# Substitutions in a minibinder against ribosomal protein uL23

The target is uL23, a protein of the large ribosomal subunit, here from Gammaproteobacteria. The sequence used may represent a single domain.

Target sequence: MNNQYVFKVALNATKAEIKKSVEQLFKVKVDNVRTLRVKGKVKRNKHGLSAKTTWKKAYVRLQQGQDIDFASID

Starting binder, 90 residues: SEFELDKEFLERIIEIIERSIDKGPDEMMDALDELLREDEDPAVINRFASLFVVPDGPKEDPELARRQFRAVAKKIIRVLREELEELEEQ

Predicted starting complex, target first:
Amino acid sequence: MNNQYVFKVALNATKAEIKKSVEQLFKVKVDNVRTLRVKGKVKRNKHGLSAKTTWKKAYVRLQQGQDIDFASID
Amino acid sequence: SEFELDKEFLERIIEIIERSIDKGPDEMMDALDELLREDEDPAVINRFASLFVVPDGPKEDPELARRQFRAVAKKIIRVLREELEELEEQ
């Protein structure tokens, strides 16, 4: 892996906001962020059926030599 | 005030995350999206929405994905509670 992690993020989150959140939350340095909207499953809402997702994917690459250990985050 | 809206919003976000820990990341994101649609001030909503970076764990290992989600959700709750305490001290 190229120290790349995939997250679910809010649809309106910007790349700069995502970078800041990952760096603060996981105490790491982020090299690059890319985002991608994904296909959604059909969901019922108050206006009928919707196929929109409520989130998007963020592909976050960390600086070389860093990683996130989800078992020990605190 | 603007800080009071942030405080109330933080409390609602924390509640959603707490309810979602045993349900999963998709359910959490749906509930957060519903909250974001209710509010009148998108700038405040967008600021707090940026705090949600929830790992998209391995689909081939659902138990690991759930553990990663729960660990991150608990960490986010701690961060948000610290932010809430700072607002209350102002």
């Amino acid at each position: 892996m190229n120290n790349q992690y995939v997250f679910k993020v809010a649809l309106n989150a910007t790349k700069a906001e995502i970078k800041k959140s990952v760096e603060q939350l996981f105490k790491v340095k982020v090299d690059n962020v890319r985002t991608l909207r994904v296909k959604g499953k059909v969901k019922r809402n108050k206006h009928g059926l919707s196929a929109k997702t409520t989130w998007k994917k963020a592909y976050v690459r960390l600086q070389q030599g860093q990683d996130i250990d989800f078992a020990s985050i605190d | 005030s603007e800080f009071e809206l942030d405080k109330e919003f933080l409390e609602r976000i924390i509640e959603i995350i707490e309810r979602s820990i045993d349900k999963g990341p998709d359910e959490m994101m749906d509930a957060l999206d519903e909250l974001l649609r209710e509010d009148e001030d998108p700038a405040v909503i967008n600021r707090f929405a940026s705090l949600f970076v929830v790992p998209d764990g391995p689909k081939e290992d659902p138990e690991l994905a759930r553990r990663q989600f729960r660990a991150v959700a608990k960490k986010i709750i701690r961060v948000l509670r610290e932010e809430l305490e700072e607002l209350e001290e102002q």

The target site includes a strand running from V6 to V9, a helix bearing E17, S21, V22, L25 and F26, and loops around N12, T54 and F70. The binder meets it with helices 2, 3 and 4 and the loop following helix 3.

Every complex here is a computed model, and every binding outcome is predicted from such models rather than measured. Each variant is made from, and compared with, the baseline, meaning the best design so far.

## Variant 1: S50G, D56E and K75R

Binder S50, in helix 3, lies against target E17 and hydrogen-bonds through its backbone to S21. Binder loop residue D56 pairs backbones with target V6, touches F7 and K8, and forms a salt bridge with K57. Binder K75, in helix 4, rests on target L25.

The variant scores level with the starting design, which remains the baseline. G50 and E56 keep the backbone bonds and salt bridge but shed some packing, while R75 reaches target I73 and the L25 backbone. Binder N46 loses its hydrogen bond to target N12. Gains and losses may cancel.

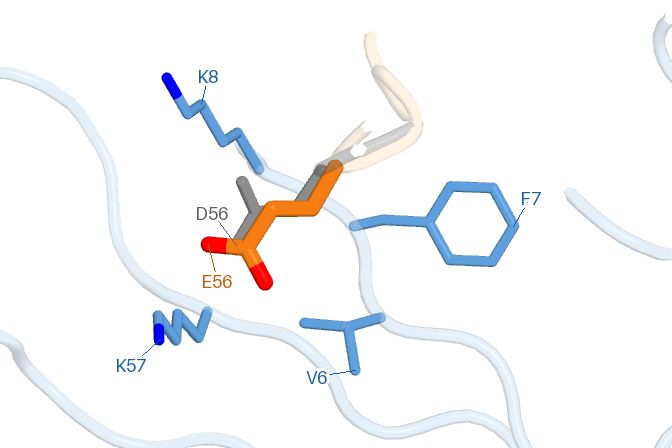
Binder D56E beside target V6, F7, K8 and K57, with the old side chain gray, the new one orange and target residues blue. These views use one predicted model apiece and draw its polar contacts as dashes; the text counts only contacts that most of the models share.

## Variant 2: F52S, V54Y and D56W

All three positions lie in the binder loop. F52 grazes target K8, V9 and A10, V54 pairs backbones with target K8, and D56 holds target V6 and K57.

This combination ranks lower and is dropped. The binder cannot be placed reliably on the target, so there are no new contacts to interpret. Tryptophan cannot form the salt bridge, but any of the substitutions could be responsible.

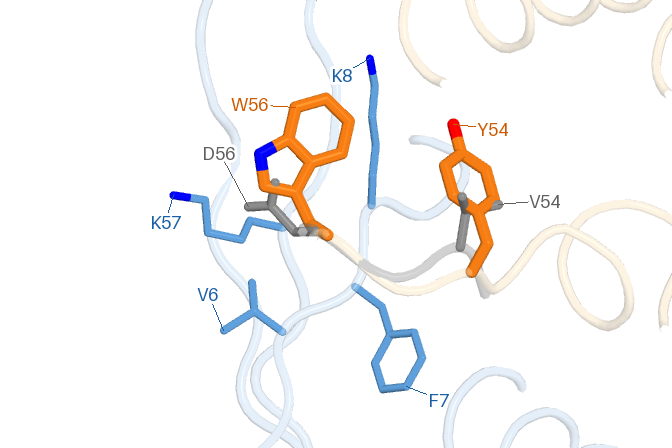
Binder D56W and V54Y with target V6, F7, K8 and K57.

## Variant 3: A49R and S50G

In binder helix 3, A49 only brushes target A10 and N12, while S50 contacts target E17 and S21.

The pair is predicted to strengthen binding, and both substitutions enter the baseline. R49 lies along target N12, hydrogen-bonds to its backbone and forms a salt bridge with E17. G50 keeps the backbone bond to target S21, although binder N46, V53 and D56 each give up some contact. A long, positive side chain plausibly suits this acidic, polar patch, but neither substitution is tested alone.

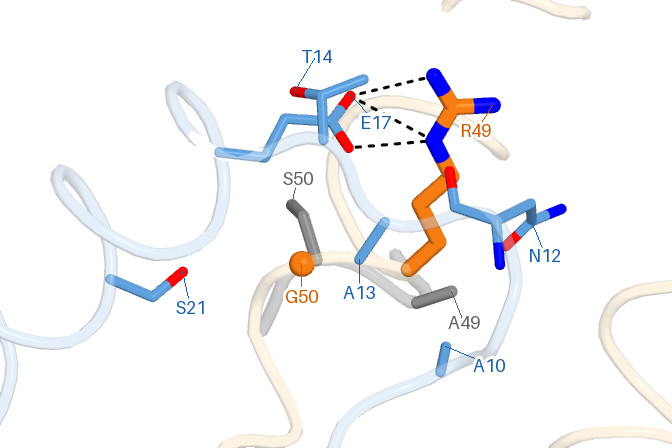
Binder A49R and S50G near target N12, E17 and S21.

## Variant 4: D30T

Binder D30, in helix 2, sits against target T54 and hydrogen-bonds to it. With threonine here, the ranking is essentially unchanged, and D30 stays. T30 makes the same contacts, suggesting that a short hydrogen-bonding side chain serves with or without a negative charge.

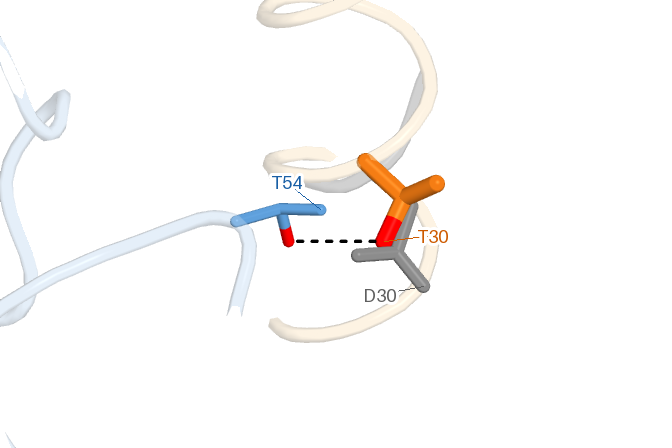
Binder D30T next to target T54.

## Variant 5: V54Y, P55L and A71W

In the binder loop, V54 pairs with the target K8 backbone, and P55 nestles against target F7 and F70. Binder A71, in helix 4, just reaches target F70.

The variant scores far below the baseline and is discarded. Y54 keeps the backbone pairing, L55 adds target Y5, and W71 spreads over target F26, I68, F70 and I73. Across the interface, however, binder D30 and D33 lose interactions with target T54, and binder M29 shifts from target V9 to K8. Added bulk may tilt helix 2 out of place, or losing proline may loosen the loop. Extra contacts in one region need not improve the whole.

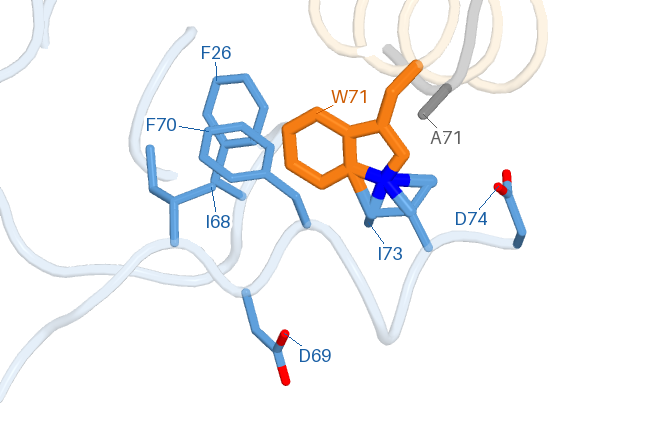
Binder A71W among target F26, I68, F70 and I73.

## Variant 6: D30Y and R49Y

Tyrosines replace binder D30, which hydrogen-bonds to target T54, and binder R49, which engages target N12 and E17.

Together they are predicted to weaken binding, so neither is kept. Y30 scarcely meets target T54. Y49 lies against target A10, N12 and A13 and hydrogen-bonds to N12, but has no charge to offer E17. Losing the T54 hydrogen bond, the E17 salt bridge or both could explain the decline.

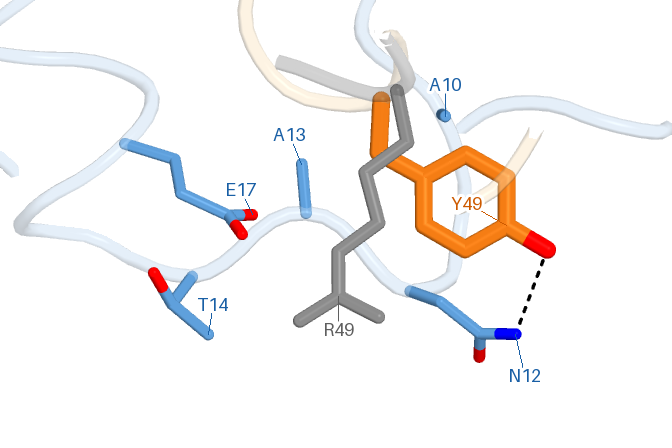
Binder R49Y with target A10, N12, A13 and E17.

## Variant 7: R49K

Binder R49 bonds to the target N12 backbone and pairs with the charge of E17. Lysine in its place scores about the same, and the baseline retains arginine. K49 reproduces both interactions, which suggests that reach and positive charge matter more than arginine's particular shape.

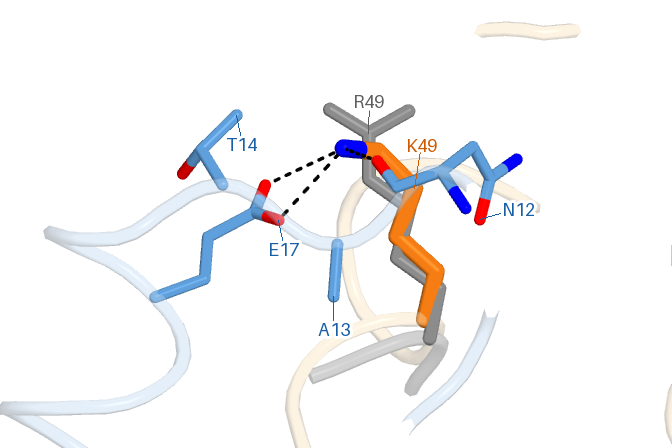
Binder R49K beside target N12, A13, T14 and E17.

## Variant 8: N46K

Binder N46, in helix 3, makes only glancing contact with target E17 in the current baseline. The lysine variant ranks higher and becomes the baseline. K46 is just as marginal a contact, so direct interactions do not explain the gain. Longer-range attraction to the negative target E17 is one possibility.

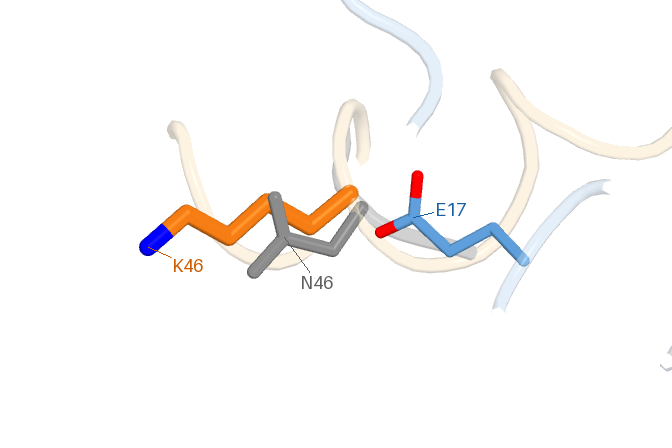
Binder N46K near target E17.

## Variant 9: D56E

Binder D56 lies against target V6, pairs with its backbone and forms a salt bridge with K57. Lengthening it to glutamate leaves predicted binding about where it was, and the substitution is not adopted. E56 preserves these contacts, probably because the backbone bond does not involve the side chain and flexible target K57 can meet either acid.

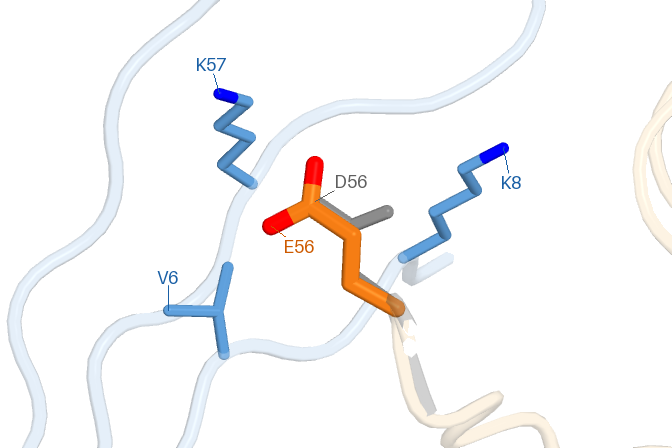
Binder D56E with target V6, K8 and K57.

## Variant 10: D30R and R49K

Binder D30 hydrogen-bonds to target T54, while binder R49 contacts target N12, A13 and E17.

The double substitution scores below the baseline and is set aside. K49 keeps the polar interactions but no longer touches target A13. R30 still rests on target T54, now hydrogen-bonding through its own backbone. Because R49K alone makes little difference on an earlier baseline, D30R is the likelier cause. A long, positive side chain may be poorly suited to this lysine-rich part of the target.

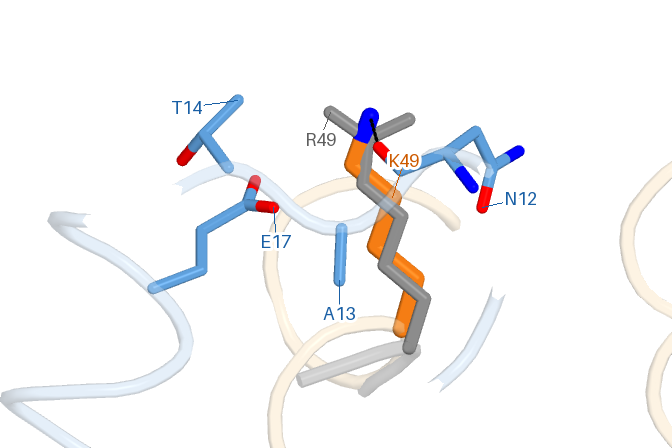
Binder R49K alongside target N12, A13, T14 and E17.

## Variant 11: D26G, D30E and D33N

These aspartates line one face of binder helix 2. D26 forms a salt bridge with target K8, D30 hydrogen-bonds to target T54, and D33 touches T54 while pairing with target K52.

The variant ranks lower, so the aspartates remain. G26 has no lasting contact, and E30 and N33 merely lean on target T54. Binder L51 also loses its backbone bond to target S21. The missing polar interactions are a likely cause, and glycine may destabilize the helix, but the individual effects cannot be separated.

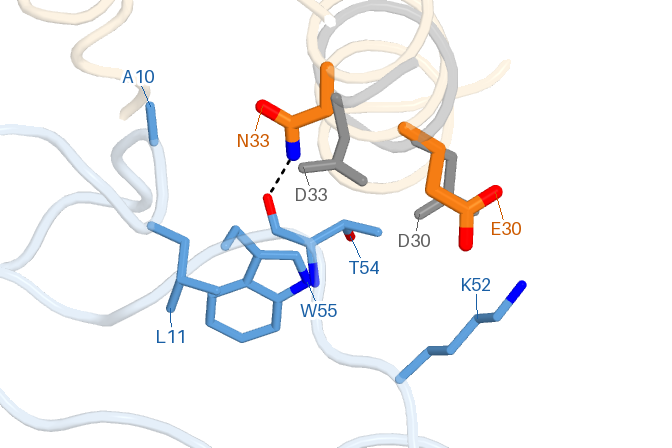
Binder D33N and D30E near target K52, T54 and W55.

## Variant 12: V54L

Binder V54 joins the loop to the target strand by backbone hydrogen bonding with K8. Leucine here is predicted to strengthen binding and is carried forward.

L54 keeps the same pairing, and the new contacts appear in helix 2: binder D26 hydrogen-bonds to target W55, and binder M29 reaches target A10. Binder R37 also no longer sits close to the like-charged target K52. Leucine may let the binder settle in a subtly different position.

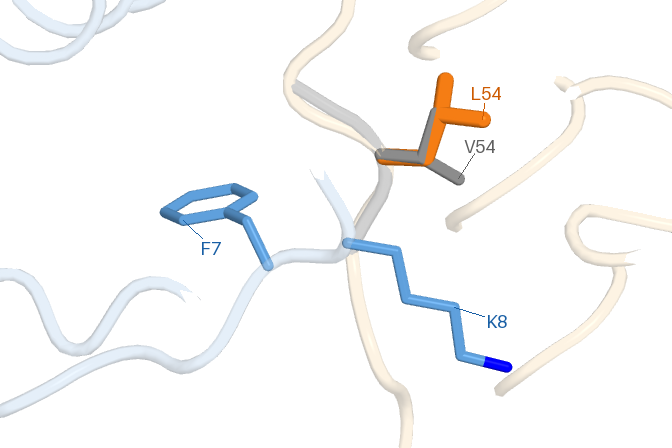
Binder V54L beside target F7 and K8.

## Variant 13: K7I, F48Y and D56E

Binder K7, in helix 1, and F48, in helix 3, have no persistent contact with the target. Binder D56 holds target V6 and K57.

This variant scores above the baseline, and all three substitutions are kept. I7 and Y48 stay out of contact, and E56 does what aspartate did. In helix 4, binder R78 gains a hydrogen bond to the target I73 backbone, while binder K75 leaves target L25. Since D56E alone is neutral on an earlier baseline, K7I or F48Y may act through the binder's own structure, though the contacts do not establish this.

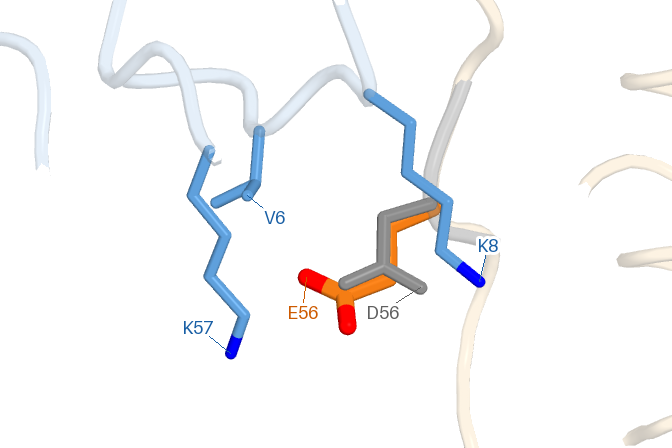
Binder D56E alongside target V6, K8 and K57.

## Variant 14: A31E

Binder A31 belongs to helix 2 but does not engage the target. The glutamate variant ranks alongside the baseline and is not kept. E31 finds no target partner either, which may explain the indifference. Binder R78 loses its bond to target I73 at no evident cost.

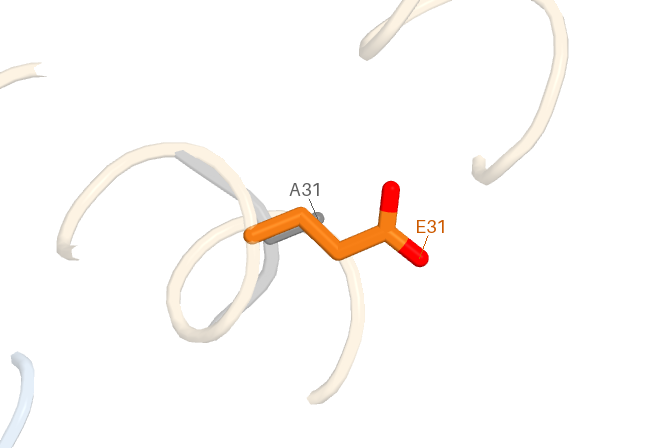
Binder A31E, with no target residue near enough to be drawn.

## Variant 15: D6E and Q68K

Binder D6, in helix 1, has no regular target partner, and binder Q68, in helix 4, rests on target F70. Predicted binding hardly moves, so the baseline stands. E6 remains out of contact and K68 still meets target F70, presumably because the hydrocarbon portion of either side chain can lie against the ring.

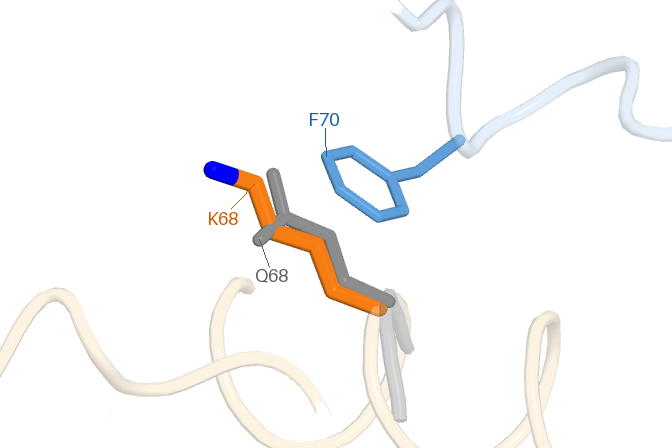
Binder Q68K next to target F70.

## Variant 16: R78S

Binder R78, in helix 4, hydrogen-bonds to the target I73 backbone and forms a salt bridge with D74. Serine scores on a par with arginine, which stays. S78 loses both interactions, so they appear to contribute little, perhaps because the end of the target chain is mobile and exposed to water.

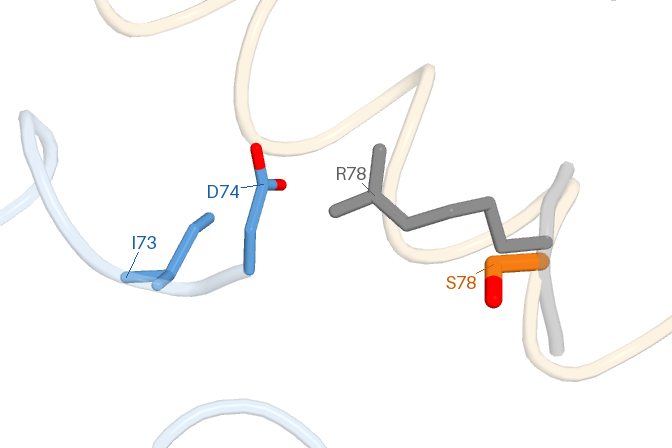
Binder R78S with target I73 and D74.

## Variant 17: K46R

Binder K46 only skims target E17. Exchanging it for arginine makes no appreciable difference to the ranking, and lysine is retained. R46 has the same faint contact, consistent with a general charge effect that either residue could supply.

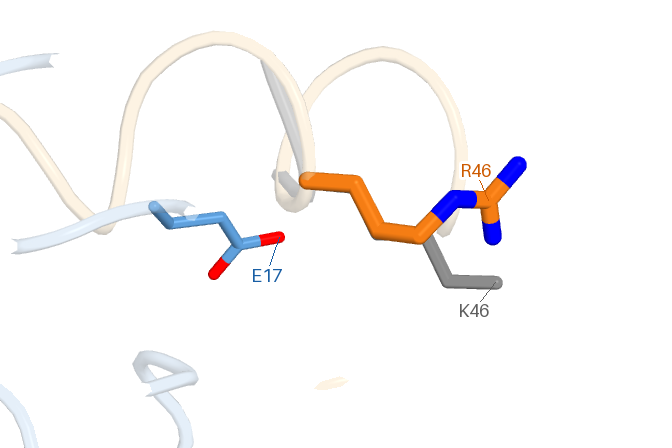
Binder K46R near target E17.

## The resulting design

The best design overall is variant 13, which carries K7I, N46K, F48Y, A49R, S50G, V54L and D56E. It ranks far higher than the starting design, and its interface is predicted with confidence.

Final sequence: SEFELDIEFLERIIEIIERSIDKGPDEMMDALDELLREDEDPAVIKRYRGLFVLPEGPKEDPELARRQFRAVAKKIIRVLREELEELEEQ

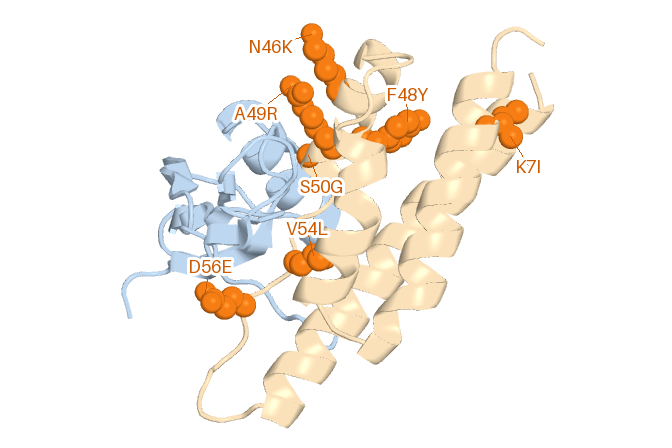
The whole final complex, with the target pale blue, the binder pale orange and side chains that differ from the start as orange spheres.

## What uL23 wants from a binder

The predictions favor a binder loop whose backbone pairs with target K8 and V6 through positions 54 and 56, with leucine at 54 and either acidic residue at 56 facing target K57. Around it, binder M29, V53, P55, V72 and I76 cover the target's hydrophobic F7, V9, V22, L25, F26, W55, F70 and I73. Their importance is inferred from the models, since none is varied alone.

On binder helix 3, the favored pattern is arginine or lysine at 49, reaching target N12 and E17, with glycine at 50 and another positive residue at 46. On helix 2, it is aspartate at 26 and 33, near target lysines, and a short hydrogen-bonding residue at 30 for target T54. Binder positions 6, 31, 68 and 78 tolerate the substitutions tried.

The predictions disfavor variants that put longer side chains at binder position 30, remove the charge at 49, strip helix 2 of its salt bridges, or crowd large aromatics into 54, 56 and 71. Each of these warnings comes from combined substitutions, so it applies most firmly to the combinations tested.